Designing a minibinder for a SnoaL-like protein

The chemical problem at this site was how to cover a greasy patch while satisfying the polar groups around it. Our target, a SnoaL-like domain-containing protein from Bacteroidota, presented aromatic and aliphatic side chains where a helix lay beside a sheet, with glutamates, lysines and glutamines along the border. Burying the nonpolar surface offered a reward, but any polar group buried with it needed a new partner in place of water.

The target sequence: MNITDIATAFSNGAFAATYPYLSDQVVWIVVGEKTYAGKTAVTKQCEQVQIYFESVQTDFKTIQIITEAHKVVISGTAAFSKEGQLISFISACDIYEFNARQQLEKITSYCIPEKGI

The starting binder, a helical chain of 70 residues: QYLSEEEMRKIARQIIENLAEDNPDIDEEEILEELGGMNSAEFRRYMRSLAKEYPMSTLDTMAFNLIMLQ

Backbone model:
């Protein structure tokens, strides 16, 4: 997988495919909420997120991908529904920074929940 | 039902674990033991009280709302 593929997989909740490419020192910053430091903490959080995703119907849409040098920026949306009812809608922008070995070193996520849902 | 009891309990355990990590006054093990003895109505009331008392992350809020959808 190239760095754009790794970033896309992470943004779309295909977390397990990204684990071989995580730096041991990876940091995931969810802006305004929490920072997960180290591969163990990041993968634990990914597994918690995956449990939620498996409990609902998901519709991920990529709006833009920008790749420059060792960075990938992905903006998009996630719609979550259960039995035909929309329960959550998130607009997101994720910034992925890779080291010289093409391992994912830093993830910065801006998550904006839709008002009134 | 939208979730099996196993799925609902797994999601609740994650919410409580995250709340306890951020709030030292929460005894995670004690709460999980109490929840294990509750029926569904008692369980949802208890989770509702936690959500009123403690701020929750975006993920935990979505997960809580899913539990309450039952």
């Amino acid at each position: 997988m190239n760095i754009t593929d790794i970033a896309t997989a992470f943004s779309n909740g295909a977390f397990a495919a990204t684990y071989p490419y995580l730096s041991d020192q990876v940091v995931w910053i969810v802006v305004g909420e929490k920072t997960y430091a180290g591969k163990t903490a990041v993968t634990k959080q990914c597994e918690q997120v995956q449990i939620y995703f498996e409990s609902v119907q998901t519709d991920f849409k990529t709006i833009q991908i920008i790749t420059e040098a060792h960075k990938v920026v992905i903006s998009g949306t996630a719609a979550f529904s259960k039995e035909g009812q929309l329960i959550s809608f998130i607009s997101a922008c994720d910034i992925y920074e890779f080291n010289a070995r093409q391992q994912l070193e830093k993830i910065t996520s801006y998550c904006i929940p839709e008002k009134g849902i | 039902q939208y979730l099996s009891e196993e799925e609902m309990r797994k999601i609740a355990r994650q919410i409580i674990e995250n709340l306890a990590e951020d709030n030292p006054d929460i005894d995670e093990e004690e709460i999980l033991e109490e929840l294990g003895g509750m029926n569904s109505a008692e369980f949802r009331r208890y989770m509702r009280s936690l959500a009123k008392e403690y701020p929750m992350s975006t993920l935990d809020t979505m997960a809580f709302n899913l539990i309450m959808l039952q």

All the structures and outcomes here were computed, so better and worse refer to predicted interfaces and never to measured affinity.

In the starting model, the binder's fourth helix laid L59, M62 and L66 around the target's Y52, while T58 hydrogen-bonded to the target's E33. The first helix ran along the target's K44, Q48 and I51 and reached its K34. Each variant was made from the best design so far, which we call the template.

1. We began with E6S, K10E, Q14I and K52S. In the binder's first helix, K10 had rested against the target's I51 and Q14 against its Q48, whereas E6 and the third helix's K52 had no lasting partner. For this variant, predicted binding to the target deteriorated sharply, and the template stayed. The binder could no longer be placed reliably. Reversing a charge and removing an amide on the contact face might both have hurt, but no single edit could be blamed.

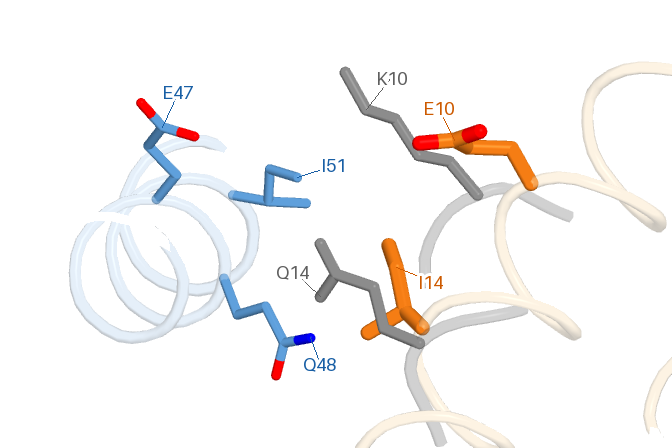
Q14I and K10E near the target's E47, Q48 and I51, with the variant laid onto the earlier pose; old side chains are gray, new ones orange and target residues blue. Throughout, dashed lines are the polar contacts of just the one model drawn; only those that persist from model to model count as bonds in the text.

2. Next came Q14H alone, at the first-helix glutamine that lay against the target's Q48. With Q14H in place, predicted binding fell, and we kept the glutamine. The model gave no dependable arrangement of the two chains. Perhaps a flexible amide fitted this polar stretch of the target's helix more easily than a rigid ring.

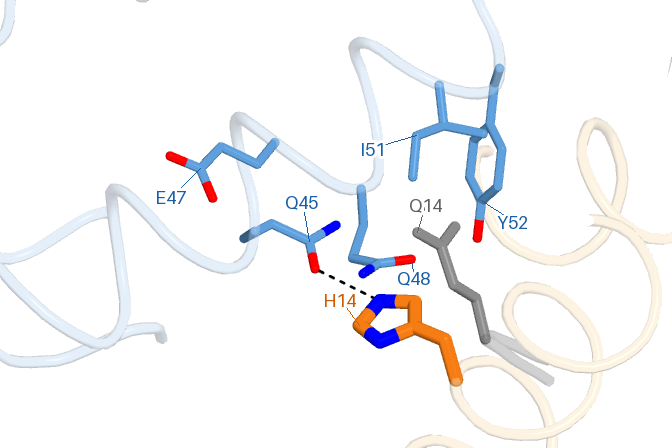
Q14H with the target's Q45, E47, Q48, I51 and Y52.

3. The N18K variant replaced a first-helix asparagine that had hydrogen-bonded to the target's Q48. Toward the target, it was predicted to be neither stronger nor weaker than the template, so it was not adopted. The lysine found no regular partner, but hydrogen bonds appeared from the binder's M62 backbone to the target's Y52, and from the binder's N65 to the backbone of the target's I117. The bond to Q48 was apparently dispensable, or else offset by these gains.

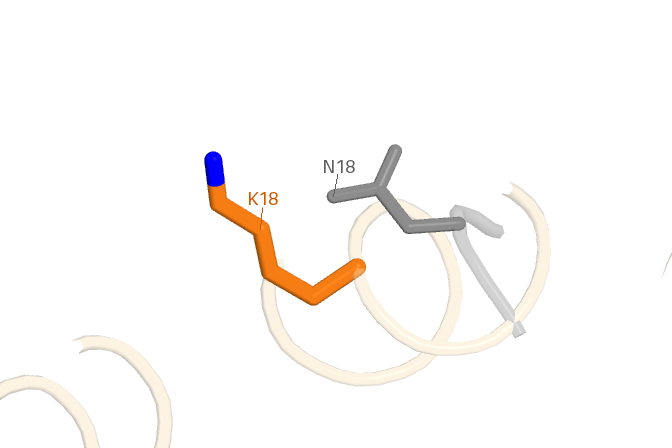
N18K, with the old binder laid onto the new pose and no target residue close enough to draw.

4. T58G removed the side chain from a fourth-helix threonine that had bonded to the target's E33 through both its hydroxyl and its backbone. With T58G in place, the binder was predicted to underperform the template by a wide margin, and the threonine stayed. No convincing complex emerged. Glycine lacked both the hydroxyl and the methyl group and would have loosened the helix, so the loss probably reflected some mixture of bonding, packing and shape.

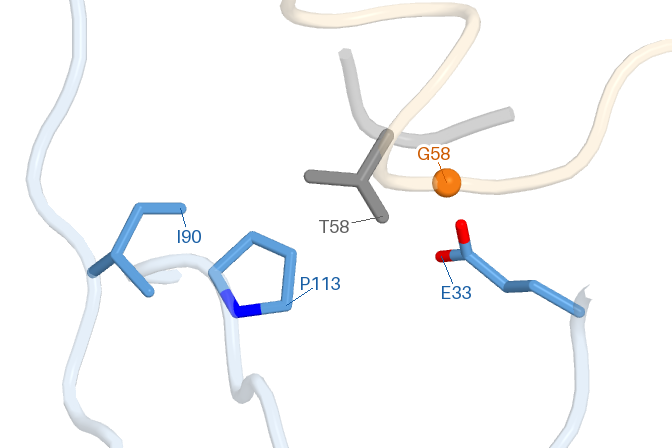
T58G beside the target's E33, I90 and P113, with the variant laid onto the earlier pose.

5. We then combined L3D, K10Q, E17I and L66I. The binder's L3, in the opening loop, had grazed the target's S55 and K82; K10 had touched I51; E17 had formed a salt bridge with K44; and L66 had nestled against Y52, V56 and K82. For this variant, binding probably deteriorated, and the template was retained. Its position on the target was uncertain. The lost salt bridge was one plausible cause, and a side chain branching closer to the helix backbone at position 66 was another.

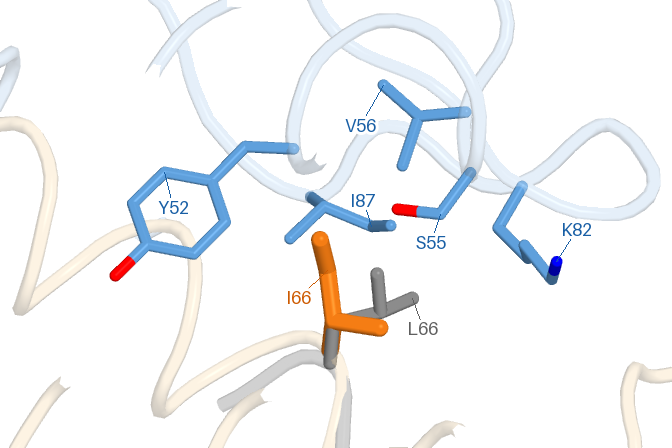
L66I among the target's Y52, S55, V56, K82 and I87.

6. I31T made a hydrophobic residue smaller and more polar in the binder's second helix, where it had no sustained contact with the target. With I31T in place, predicted binding rose, and this variant became the template. The threonine did not engage the target either, so its contacts offered no explanation. An indirect effect on how the binder's helices sat together was possible.

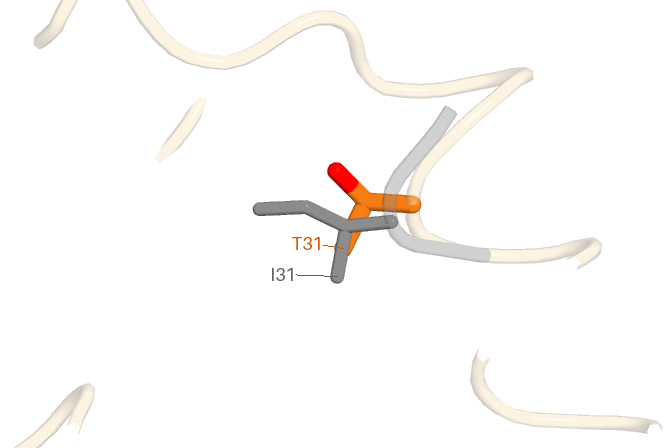
I31T, with no target residue near enough to be shown.

7. A variant carrying K10W, T58Y, L66W and L69Y was built from the new template. Here the binder's K10 had leaned on the target's I51, T58 had bonded to E33 and touched P113, L66 had met Y52 and V56, and L69 had brushed I87. Toward the target, the variant was predicted to be much the weaker binder, and we discarded it. It had no trustworthy docking position. The large rings may have crowded the interface, and tyrosine was unlikely to hold its hydroxyl where threonine had.

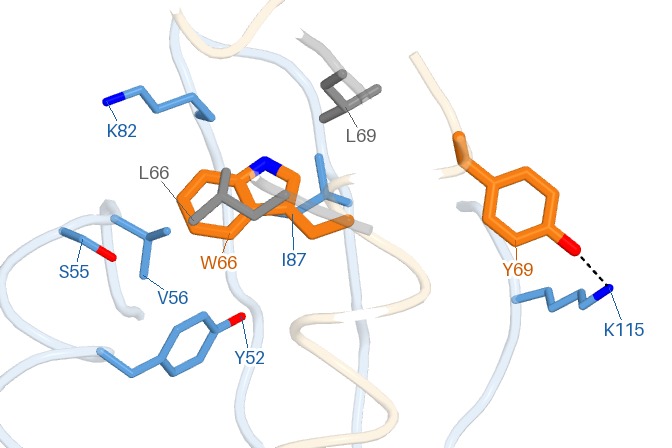
L66W and L69Y with the target's Y52, S55, V56, K82, I87 and K115.

8. L69A shortened a leucine near the end of the fourth helix that had only skimmed the target's I87. With L69A in place, the binder was predicted to underperform the template badly, and the leucine was kept. The alanine made no persistent contact. Losing so light a touch did not account for so large a drop, and the reason remained unclear.

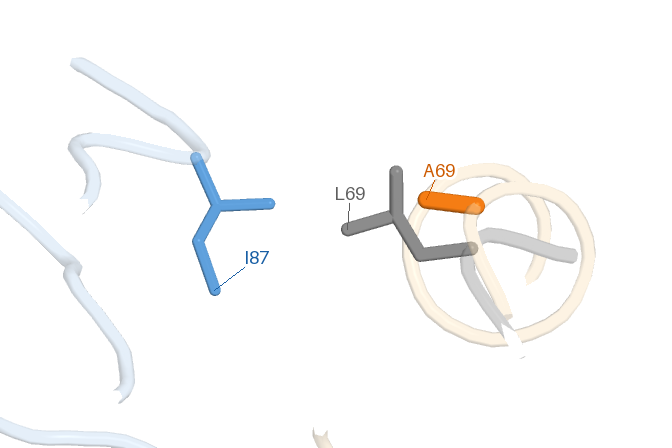
L69A next to the target's I87.

9. The next edits were L3W, I11V, E21K and S57Y. The binder's L3 had glanced off the target's S55 and K82, I11 off I51 and S55, and the loop residue S57 off E33, while E21 in the first helix had formed a salt bridge with K34. For this variant, predicted binding deteriorated greatly, leaving the template unchanged. The model could not settle on a binding mode. Turning E21 into a lysine that faced another lysine was an obvious suspect, although the added aromatic bulk could also have contributed.

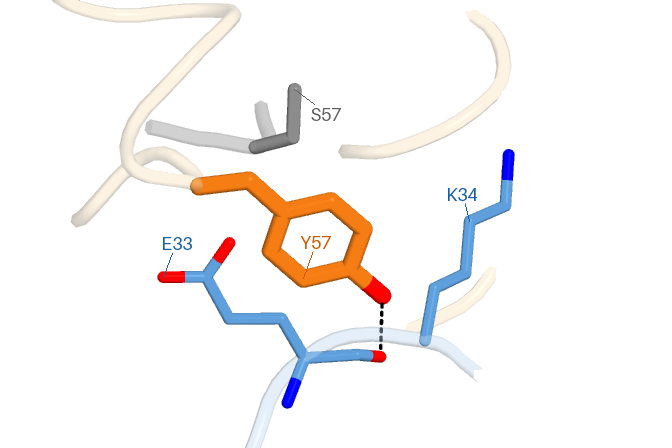
S57Y near the target's E33 and K34.

10. L3F, D22N, S57T and T58S came together. The binder's L3 and S57 had made only their light contacts, D22 had paired with the target's K34, and T58 had held E33 while resting on P113. With these edits in place, predicted binding fell steeply, and none was carried forward. The complex was too uncertain to read. Conservative as the edits looked, asparagine gave up a charge, and serine kept the hydroxyl but lost the methyl group. Either might have mattered.

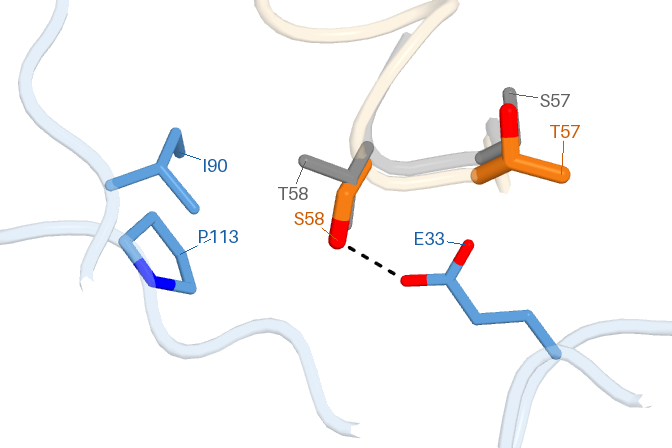
T58S and S57T with the target's E33, I90 and P113.

11. We built Y2K, K10Y, Q14R and M62L from the same template. The binder's Y2 had lain on the target's E83, K10 on I51, and Q14 on Q48, to whose backbone it also bonded. M62 had reached in among Y52, F80, S88 and I90. The variant was predicted to be by far the weaker binder and was set aside. No well-defined placement was found. Branched leucine may have fitted that hollow less well than slender, flexible methionine, but this edit was not tested alone.

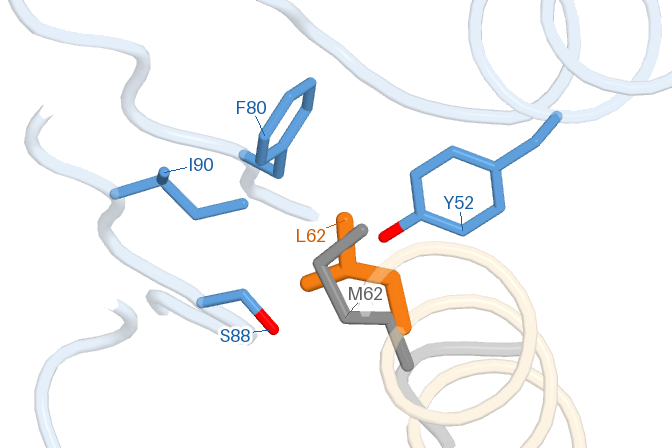
M62L surrounded by the target's Y52, F80, S88 and I90.

12. E53K reversed a charge in the binder's third helix, at a position with no regular partner on the target. With E53K in place, the binder was predicted to underperform the template, so the glutamate remained. The lysine also stayed clear of the target. Direct contacts did not explain the loss, though the charge could have acted within the binder or at a distance.

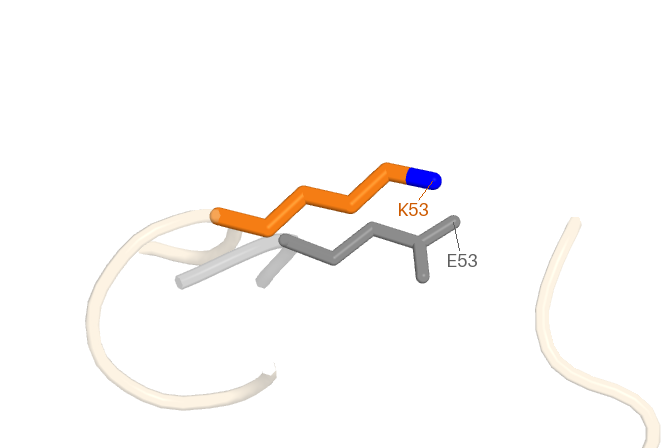
E53K, with no target residue within drawing range.

13. D22I put a hydrocarbon side chain at the end of the first helix, where the aspartate had made a salt bridge to the target's K34. For the D22I variant, binding to the target probably deteriorated a great deal, and we kept the aspartate. The chains found no credible fit. This single edit suggested that a negative charge near K34 helped this template, although isoleucine might also have disturbed the end of the helix.

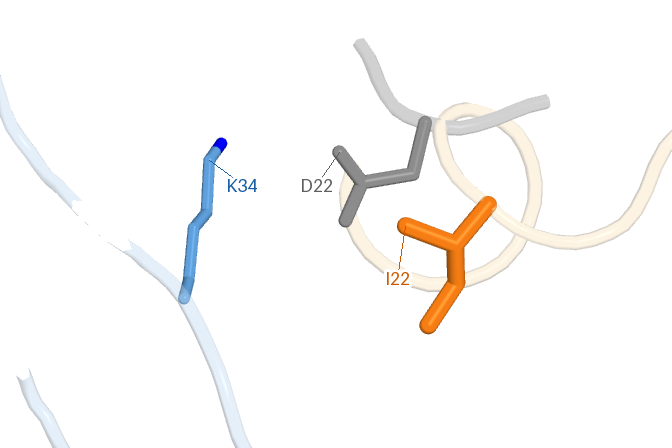
D22I opposite the target's K34.

14. Then came Q1N, K10E, N23V and S40K. The binder's Q1 had just reached the target's K82 and E83, and K10 had rested on I51. N23, in a loop, and S40, in the third helix, had no stable contact. With these edits in place, predicted binding fell a long way, and the template stood. The binder's orientation was left in doubt. K10E had now appeared twice in variants with large losses, but always in company, so its role was unresolved.

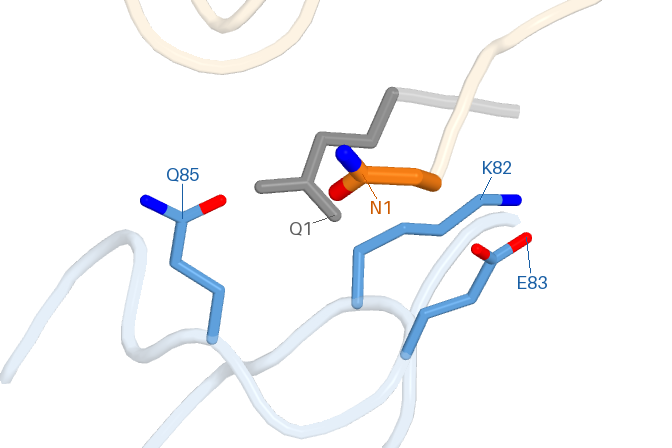
Q1N near the target's K82, E83 and Q85.

15. T61I, A63K, N65Q and L69A all lay in the fourth helix. The binder's T61 and N65 had lacked lasting partners, while A63 had grazed the target's Y52 and L69 its I87. Toward the target, this variant was predicted to be the stronger binder, and it became the template. I61 now rested on the target's P113, K63 lay against Y52, and A69 lightly touched Q85 and I87. Q65 leaned on I87 and hydrogen-bonded to S88 and the backbone of E114. The binder's T58 also gained packing against I90 and C111, and its M62 backbone bonded to Y52, while K10, Q14 and N18 lost their holds on I51 and Q48. A broader grip by the fourth helix seemed to outweigh those losses. Credit belonged to the set, which included the very L69A that had been costly alone.

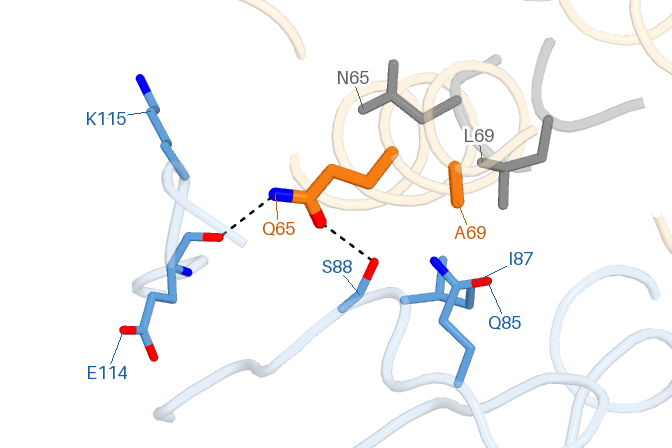
N65Q and L69A with the target's Q85, I87, S88, E114 and K115.

16. A51V enlarged an alanine in the binder's third helix that had no enduring contact with the target. With A51V in place, the binder was predicted to roughly match the template, and the edit was not taken up. The valine likewise engaged nothing on the target, and the extra bulk appeared to be tolerated.

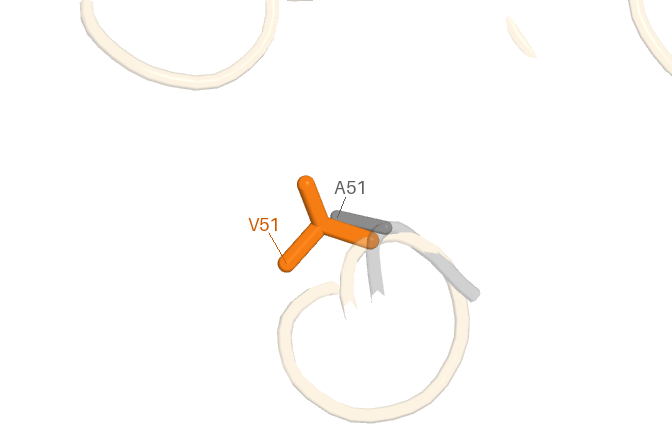
A51V, with no target residue close enough to appear.

17. Q65Y replaced the fourth-helix glutamine that lay on the target's I87 and bonded to S88 and the E114 backbone. For the Q65Y variant, predicted binding deteriorated severely, and the glutamine was retained. The tyrosine lay against the target's K115 and G116 instead, without those hydrogen bonds. The binder's L66 gained packing on Y52, but T58 lost I90 and M62 lost S88. The position seemed to suit an amide with glutamine's reach, and the ring probably shifted the neighboring contacts.

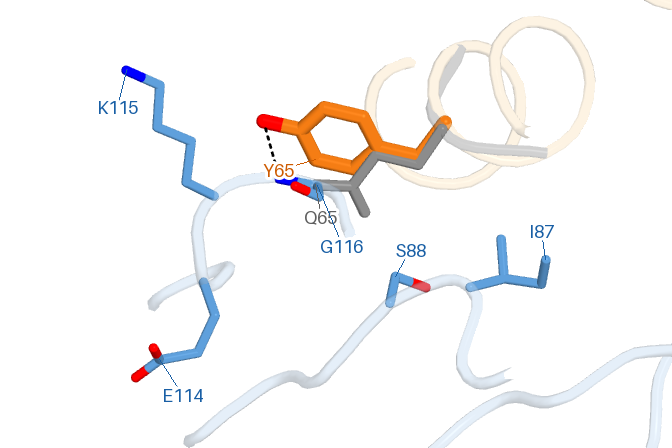
Q65Y with the target's I87, S88, E114, K115 and G116.

18. P55R changed a proline in the loop before the binder's fourth helix, which had made no consistent contact with the target. With P55R in place, predicted binding rose, and the variant became the template. The arginine only brushed the target's G32, hardly enough to explain the gain. A freer loop, or a positive charge in the neighborhood of the target's E33, might have helped.

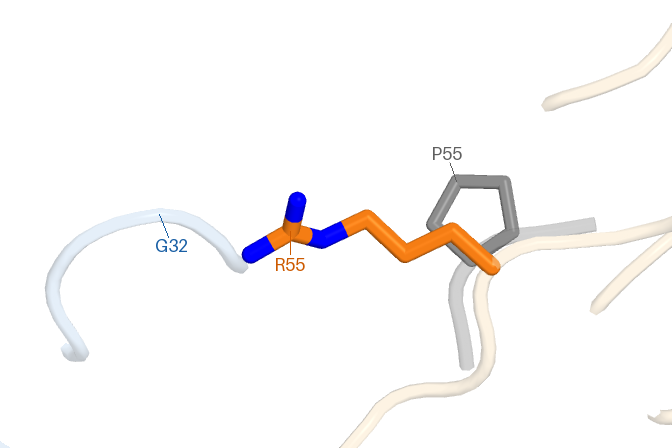
P55R beside the target's G32.

That variant was the best overall. It carried I31T, P55R, T61I, A63K, N65Q and L69A, had a confidently modelled interface, and was predicted to bind far better than the starting design.

The final sequence: QYLSEEEMRKIARQIIENLAEDNPDIDEEETLEELGGMNSAEFRRYMRSLAKEYRMSTLDIMKFQLIMAQ

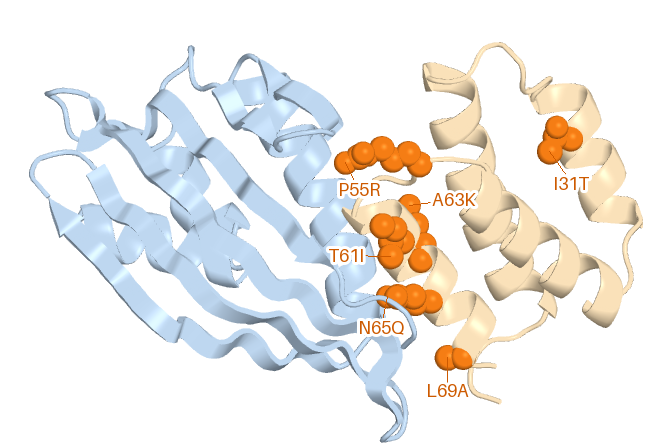
The whole final complex, with the target pale blue, the binder pale orange and the side chains that differ from the start as orange spheres.

What the predictions favored for this target was a closely fitted fourth helix. The binder's L59, M62 and L66 supplied medium-sized hydrophobic side chains around the target's Y52, with M62 reaching F80 and I90, K63 lying alongside Y52, and I61 covering P113. Polar residues held the borders: a threonine at 58 that bonded to the target's E33 while packing on I90 and C111, and a glutamine at 65 that bonded to S88 and the E114 backbone. Farther out, the binder's Y2 rested on the target's K82 and E83, and an acidic side chain met K34, with E21 providing that salt bridge in the final model. The predictions also favored T31 and R55, for reasons the contacts left open.

They argued against glycine at 58, tyrosine at 65, isoleucine at 22, histidine at 14 and lysine at 53, and, less directly, against loading the contact face with large rings. Alanine at 69 was tolerated only alongside the other fourth-helix edits, so each preference was best read in the context of its template.